Redesigning an antibody against an actinomycete protein

The target is a putative secreted protein from Actinomycetes, possibly just one domain of it.

Target sequence: MAKPVRARRLTEDEGRRLLNYVRRGKQGTIRMRRAMITLASSSGTPAPSIARLVAADPDTVRDVIHDFNARGLAALGPS

The binder is an antibody Fv, with each chain numbered sequentially rather than by an antibody scheme.

Starting design: VH: DVQLQESGPSLVKPSQTLSLTCSVTGDSIGNDIWSWIRKFPGNRLEYMGYVDDEDDTGYNPSLKSRISITRDTSKNQYYLDLNSVTTEDTATYYCANDNSKYWGQGTLVTVSA VL: DIVLTQSPATLSVTPGNSVSLSCRASQSVSEGLHWYQQKSHESPRLLIKYVSGRVSGIPSRFSGSGSGTDFTLSINSVETEDFGMYFCQQIFDDHATFGGGTKLEIK

Here is the predicted structure of the unmutated complex.
């Protein structure tokens, strides 16, 4: 069984910036969705549950989480 | 079924601007991030940059002063402009979506006097 | 710039045998490493994302491993449709640099 992917622990600055994207970002954008995914994953929500909540393919959710773990907040932009 | 197709001139003179169009069918470009990649003679690949769903762009630093990527959602197209080309810009140019699932077939652009 | 060095430049193999292709980064790229295949007259095709994540539809004979600076694409029991170019790509920085490629050819 493949291990579930989870966003690493956020720094305080990362948490603040992600919340800012969610709260003040333009609704419906890819960047805002990626911020929501990262916040939810870092809080322990599993990728399949996140996918249902944001209406995204589970593979897309896993990619966002992997990208965040690889390069931090740059992952809100394209890979 | 999403399809991408590059179009534009196959020959450009040095110092001119190389302008290409990527036409997308089968989905709206407003829902993804769109990229340009090029392959030089000798099989070296270079990621050039992207335009996202907010019209924000990111460019390879080696191209930043010369490159512009834009989109037109009403035509479902996005564009590459590369200014001040030299023969070193001769390459096959590809358009692709963000997760690299969809690619155009590529168009060869030769920069020659 | 992050330099990705792929080796060998050319790898000759008899179908049915297994091979490993190397990609080494000049500095750590964490898990931000992808693998692409490009056959003659075709566009690149993403095989493996984030070191070991095989893309849907890619045969299970392809696998990726490694971390940090040393990465490997493994092809177990090479088939004739596998011949072509293989590229690694790092997505750690703004350049999204590709390696120089390995040509996989029939022995």
């Amino acid at each position: 069984m493949a291990k579930p992917v989870r966003a690493r622990r956020l720094t305080e600055d990362e948490g603040r910036r992600l919340l800012n994207y969610v709260r003040r970002g333009k609704q419906g954008t890819i960047r805002m969705r990626r911020a929501m995914i990262t916040l939810a994953s870092s809080s322990g929500t599993p990728a399949p549950s996140i996918a249902r909540l944001v209406a995204a393919d589970p593979d897309t959710v896993r990619d966002v989480i992997h990208d965040f773990n690889a390069r931090g907040l740059a992952a809100l932009g394209p890979s | 079924d999403v399809q991408l197709q590059e179009s534009g001139p196959s020959l450009v003179k040095p110092s001119q601007t190389l302008s290409l169009t990527c036409s997308v069918t089968g989905d709206s470009i407003g829902n993804d991030i769109w990229s340009w990649i090029r392959k030089f003679p000798g099989n070296r690949l270079e990621y050039m940059g992207y335009v996202d769903d907010e019209d924000d762009t990111g460019y390879n630093p080696s191209l930043k002063s010369r490159i512009s990527i834009t989109r037109d959602t009403s035509k479902n197209q996005y564009y590459l402009d590369l200014n001040s080309v030299t023969t070193e810009d001769t390459a096959t140019y590809y358009c692709a979506n963000d997760n690299s699932k969809y690619w155009g077939q590529g168009t060869l652009v030769t920069v020659s006097a | 710039d992050i330099v990705l060095t792929q080796s060998p430049a050319t790898l000759s193999v008899t179908p049915g045998n297994s091979v490993s292709l190397s990609c080494r980064a000049s500095q750590s790229v964490s898990e931000g490493l992808h693998w692409y295949q490009q056959k003659s007259h075709e566009s690149p095709r993403l095989l493996i994302k984030y070191v070991s994540g095989r893309v849907s539809g890619i045969p299970s004979r392809f696998s990726g491993s490694g971390s940090g600076t040393d990465f490997t694409l493994s092809i177990n029991s090479v088939e004739t449709e596998d011949f072509g170019m293989y590229f690694c790509q790092q997505i750690f920085d703004d350049h999204a640099t590709f390696g120089g490629g390995t040509k996989l050819e029939i022995k």

The target's site has a largely basic stretch from K26 to R34, facing the heavy chain, and a helical stretch from D59 to A74, facing mostly the light chain, with P78 and S79 nearby. All structures and binding outcomes here are computed, not measured. Each round alters the baseline, the best design so far.

What does heavy-chain D56N do? It ranks higher and becomes the baseline. The CDR-H2 aspartate has no steady target contact, and the asparagine only brushes target R31. Removing a negative charge near an arginine is not an obvious gain, and the contacts leave it unexplained.

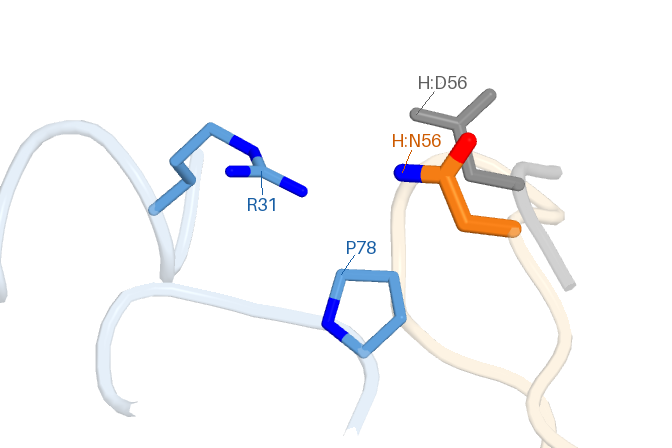
Heavy-chain D56N near target R31 and P78, with the old side chain gray, the new one orange and target residues blue. Only one of the repeated predictions is pictured each time, with dashes for its possible hydrogen bonds; the description keeps to bonds found in a majority of the models.

What about light-chain G53Y + F92Y? The pair ranks higher and is kept. In CDR-L2, tyrosine rests against target H66, where glycine made no steady contact. In CDR-L3, Y92 grazes target R71 as well as A70, and light-chain I91 now meets target S79. The added contact may help, but neither substitution can claim the credit alone.

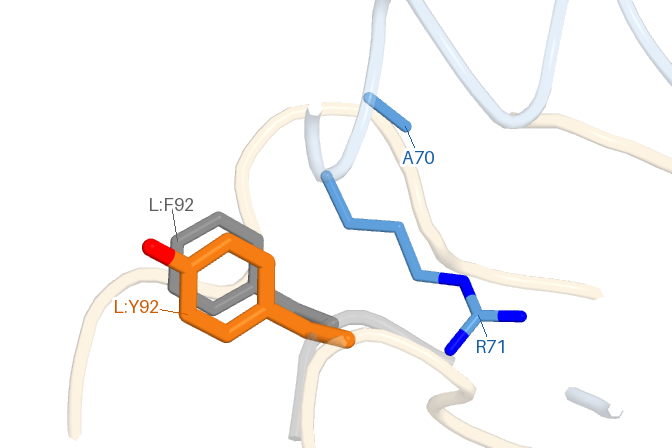
Light-chain F92Y beside target A70 and R71.

How does heavy-chain D98Q + light-chain D93E fare? It ranks higher, and both carry forward. In CDR-H3, glutamine trades a salt bridge with target R34 for a hydrogen bond and gives up contacts with P78 and S79. E93 only skims target R71, where D93 had no steady contact, but neighboring light-chain D94 gains a salt bridge to that arginine, which may outweigh the losses.

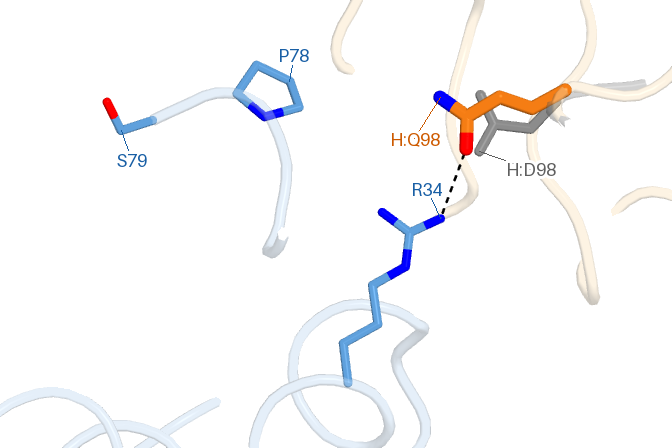
Heavy-chain D98Q with target R34, P78 and S79.

What happens with light-chain Y53R + I91R? The design ranks lower, so the baseline stands. R53 keeps contact with target H66, hydrogen-bonds to it and forms salt bridges with D59 and D63, but sits near the like-charged R62. R91 makes a backbone hydrogen bond to target S79, where isoleucine brushed D67 and R71. Meanwhile light-chain D94 loses its bridge to R71, and light-chain S30 its hydrogen bond to A70. New bonds, it seems, need not repay what they disturb.

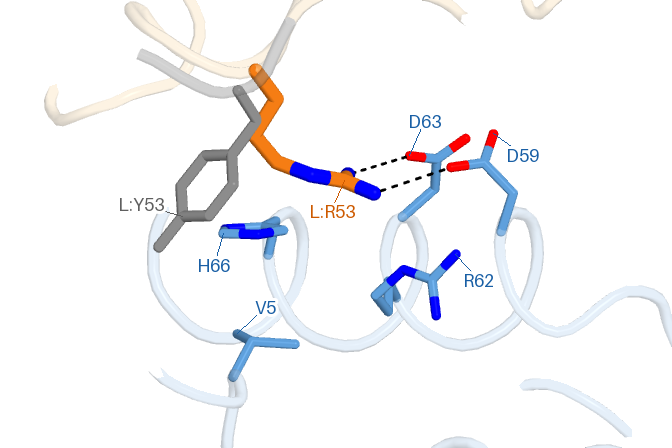
Light-chain Y53R with target D59, R62, D63 and H66.

And light-chain Y50I alone? It ranks far lower. This CDR-L2 tyrosine lies across target D63, H66 and D67 and hydrogen-bonds to the D63 backbone. Isoleucine, shorter and without a hydroxyl, meets only H66 and A70. Light-chain I91 gains a backbone hydrogen bond to target R71, but light-chain K49 loses its bridge to D59, and light-chain S30 and Y92 no longer nestle against A70. The tyrosine probably helps seat the light chain on this helix.

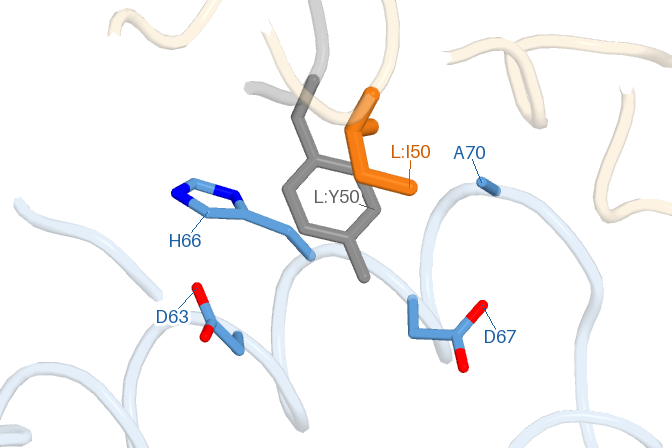
Light-chain Y50I with target D63, H66, D67 and A70.

Where does heavy-chain D53E + light-chain D94G land? Far lower than the baseline. The longer CDR-H2 acid keeps its hold on target I30 and adds contact with T29. Glycine, however, cannot bridge to target R71 and merely grazes S79, while light-chain S30 loses its grip on A70. The light-chain losses are the likelier cause, though the substitutions are not tested apart.

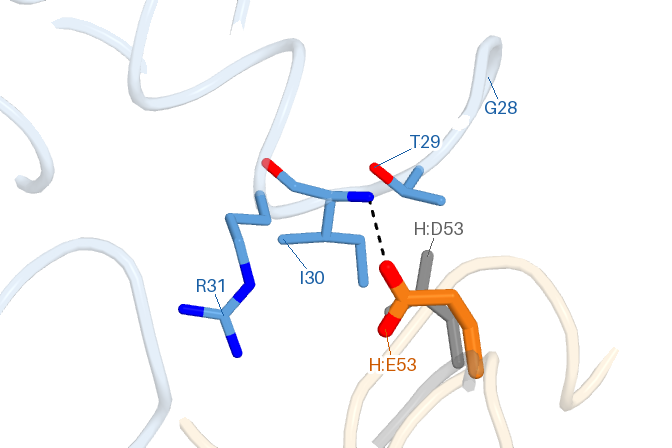
Heavy-chain D53E with target T29, I30 and R31.

What does heavy-chain E54Q change? The ranking stays about level, and the baseline remains. Both CDR-H2 side chains lie against target T29, but glutamine exchanges the salt bridge with R31 for a hydrogen bond and contact with K26. One polar partner apparently substitutes for another.

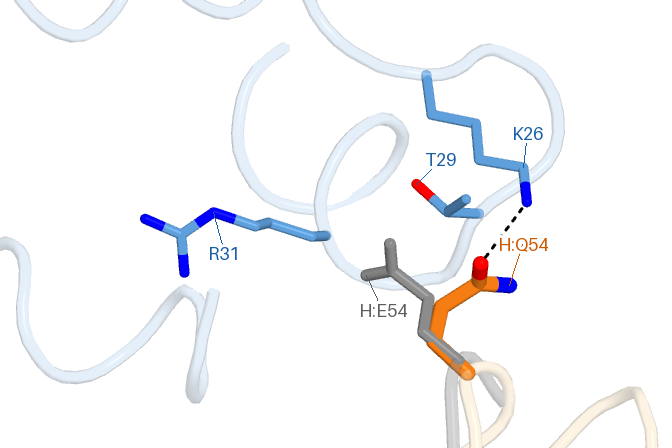
Heavy-chain E54Q with target K26, T29 and R31.

How about heavy-chain D52L + light-chain S30P? Together they rank far lower. Leucine settles against target I30, where the CDR-H2 aspartate only brushed P78. In CDR-L1, proline lacks serine's hydroxyl, loses the hydrogen bond to the target A70 backbone and hardly reaches that residue. Heavy-chain E54 also slips off target T29, and light-chain Y92 off R71. Either substitution could be unsettling its loop.

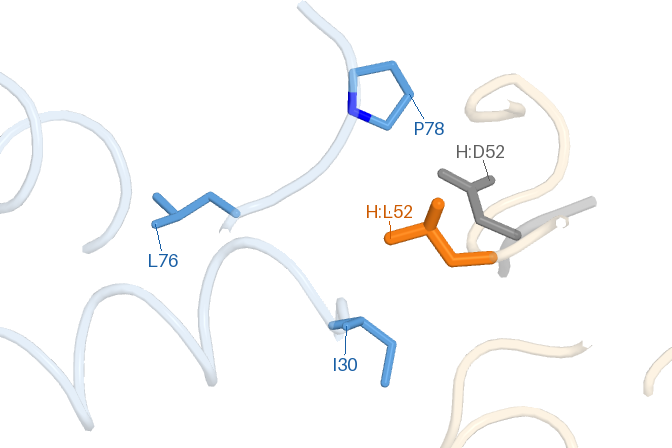
Heavy-chain D52L with target I30, L76 and P78.

What follows from light-chain K49Y? It ranks far lower, and no reliable bound structure emerges. This framework lysine forms salt bridges with target D59 and D63. Tyrosine has no positive charge to offer them, which suggests that the charge pairing anchors the complex.

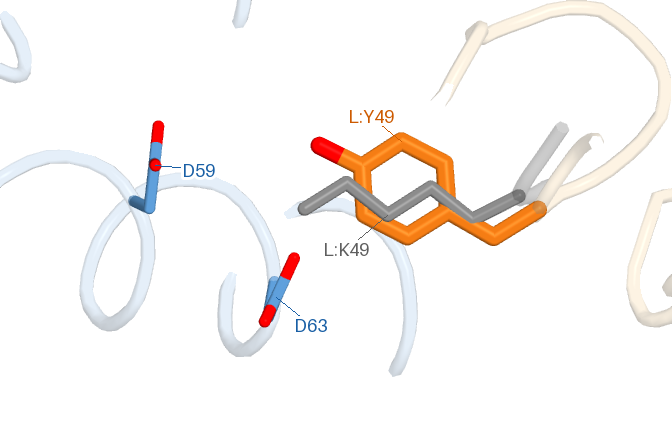
Light-chain K49Y with target D59 and D63.

What of light-chain Y53H? It ranks about the same and is not adopted. Histidine leans on target H66 just as tyrosine does, so either ring appears to serve.

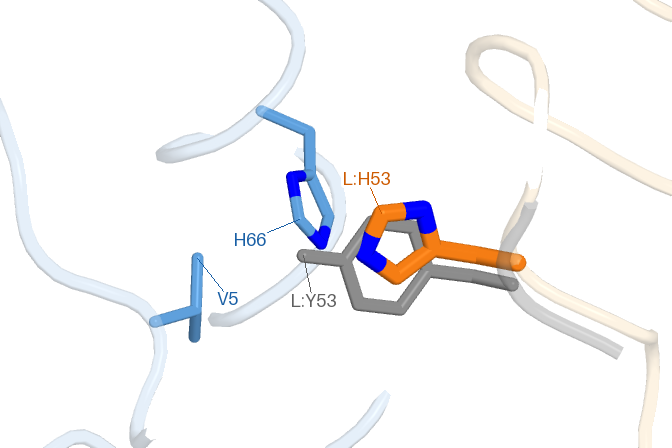
Light-chain Y53H with target V5 and H66.

What comes of heavy-chain G58V + light-chain G32A? This pair ranks higher and becomes the baseline. The CDR-H2 valine supplies a nonpolar contact with target P78 that glycine lacked, as heavy-chain Y50 loses its own. The CDR-L1 alanine, like the glycine, only skims target A70. Light-chain Y50 gains a hydrogen bond to target D67, and light-chain Y92 trades contact with A70 for a backbone hydrogen bond to R71. The gain may reflect a better overall fit.

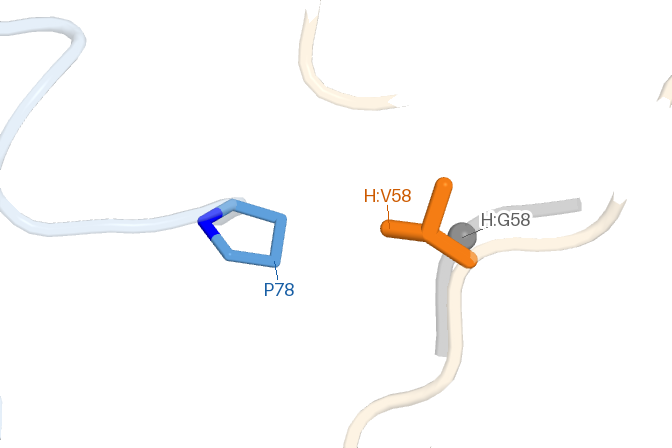
Heavy-chain G58V beside target P78.

How does light-chain E93H compare? Its rank is essentially unchanged, so E93 stays. Both side chains just graze target R71, and heavy-chain Y50 regains contact with P78. Position 93 seems too peripheral for its charge to matter much.

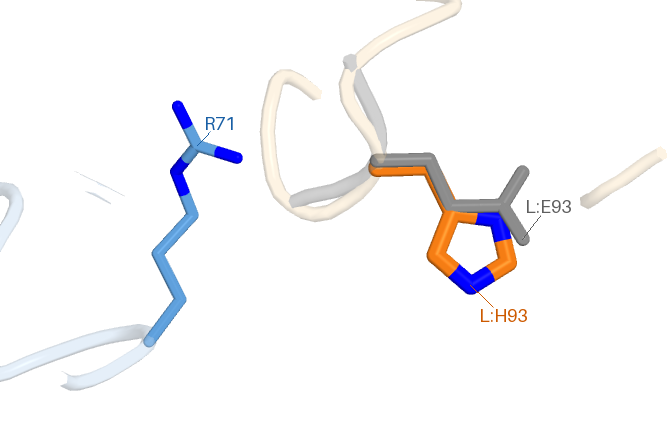
Light-chain E93H near target R71.

And light-chain S30N + I91P? The pair ranks level with the baseline and is set aside. Asparagine preserves serine's contact and hydrogen bond with target A70. Proline makes a backbone hydrogen bond to target R71, replacing faint contacts with D67 and R71. Both appear to be tolerated.

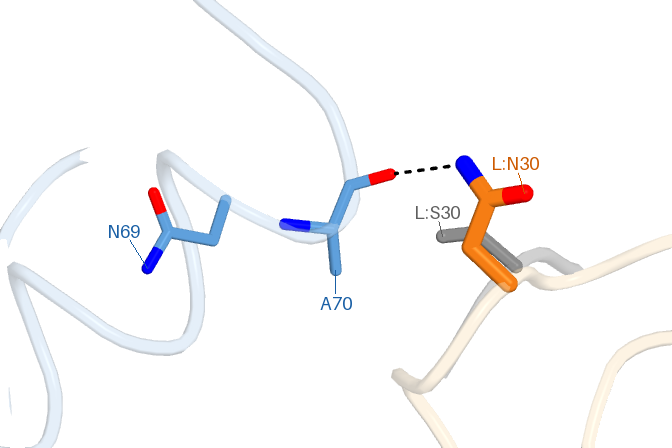
Light-chain S30N with target N69 and A70.

What results from heavy-chain N99S + light-chain S30R? The rank hardly moves, and the baseline holds. At CDR-H3 position 99, both residues only brush target D63. Arginine hydrogen-bonds to the backbone of target N69 instead of A70, and light-chain Y50 loses its hydrogen bond to D67. Neither lost bond looks indispensable.

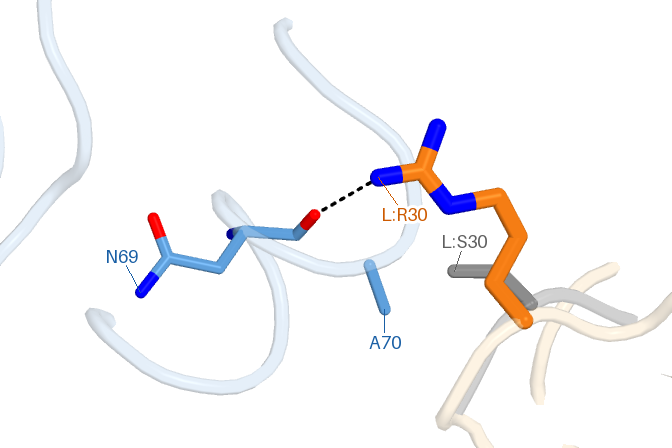
Light-chain S30R with target N69 and A70.

What does heavy-chain N99G + light-chain Y50E give? A design that ranks far lower, with no dependable placement on the target. N99 had little contact to lose, whereas Y50 covered target D63, H66 and D67. Glutamate would remove the ring and face two aspartates with a like charge. That is the likelier problem, though glycine may also loosen CDR-H3.

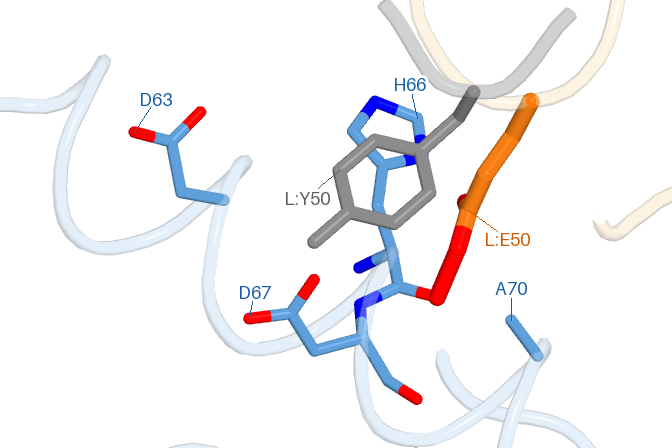
Light-chain Y50E with target D63, H66, D67 and A70.

What about light-chain Y50K + I91W? This too ranks far lower and yields no trustworthy complex. Lysine should suit target D63 and D67 in charge, but lacks tyrosine's flat face. Tryptophan adds bulk where isoleucine only skimmed D67 and R71. Either could hurt, though losing the ring is common to every replacement of light-chain Y50.

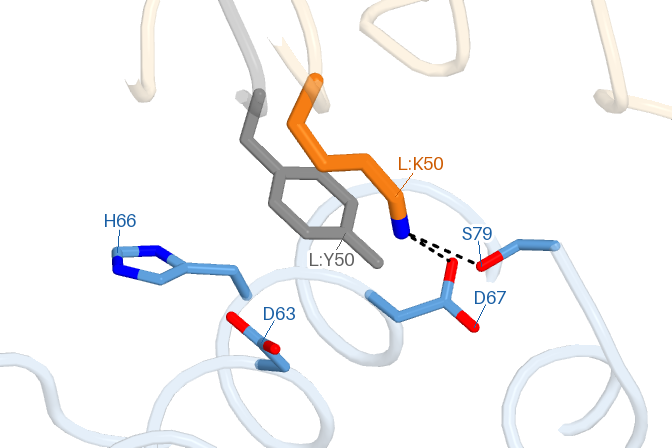
Light-chain Y50K with target D63, H66 and D67.

How does heavy-chain D32S + light-chain Y53A turn out? It ranks about even, leaving the baseline in place. In CDR-H1, serine grazes target I30 as aspartate did. Alanine gives up most of the contact with target H66, so a ring at light-chain 53 seems dispensable, despite arriving in a round that ranked higher.

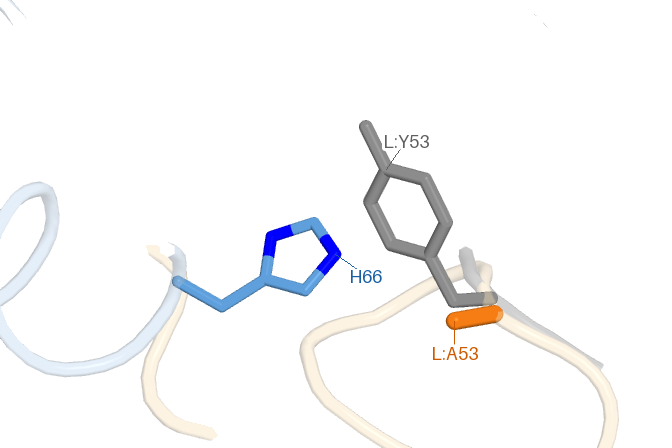
Light-chain Y53A beside target H66.

The best design overall carries heavy-chain D56N + G58V + D98Q and light-chain G32A + G53Y + F92Y + D93E. It ranks far higher than the start, with a confidently predicted interface.

Final design: VH: DVQLQESGPSLVKPSQTLSLTCSVTGDSIGNDIWSWIRKFPGNRLEYMGYVDDEDNTVYNPSLKSRISITRDTSKNQYYLDLNSVTTEDTATYYCANQNSKYWGQGTLVTVSA VL: DIVLTQSPATLSVTPGNSVSLSCRASQSVSEALHWYQQKSHESPRLLIKYVSYRVSGIPSRFSGSGSGTDFTLSINSVETEDFGMYFCQQIYEDHATFGGGTKLEIK

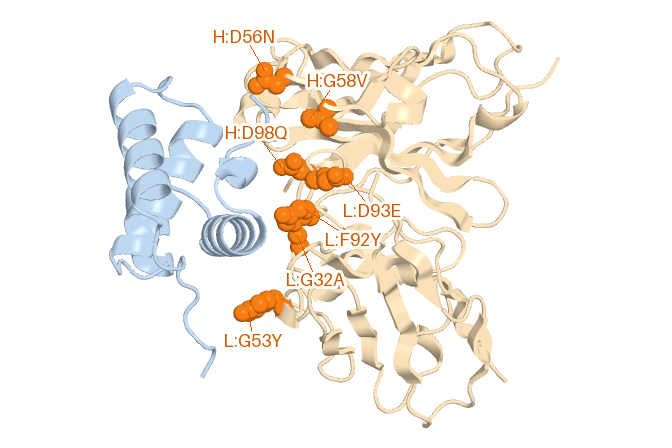
The final complex, with the target pale blue, the binder pale orange and side chains that differ from the start as orange spheres.

So what does this target want? The predictions most clearly favor a positive side chain at light-chain 49, facing target D59 and D63, and tyrosine at light-chain 50, spanning D63, H66 and D67. With evidence only from paired substitutions, they also favor an acid at light-chain 94 for target R71, a hydrogen-bond donor at light-chain 30 for the backbone around A70, and valine at heavy-chain 58 against P78. In the modelled interface, heavy-chain I33 and D53 hold target I30, while polar side chains at heavy-chain 54 and 98 meet the basic stretch without needing a charge. Asparagine is preferred to aspartate at heavy-chain 56, and light-chain 53 and 93 allow some variety.

The predictions argue against replacing light-chain K49 or Y50. Less certainly, they warn against bulky residues at light-chain 91, proline at light-chain 30, glycine at light-chain 94 and leucine at heavy-chain 52.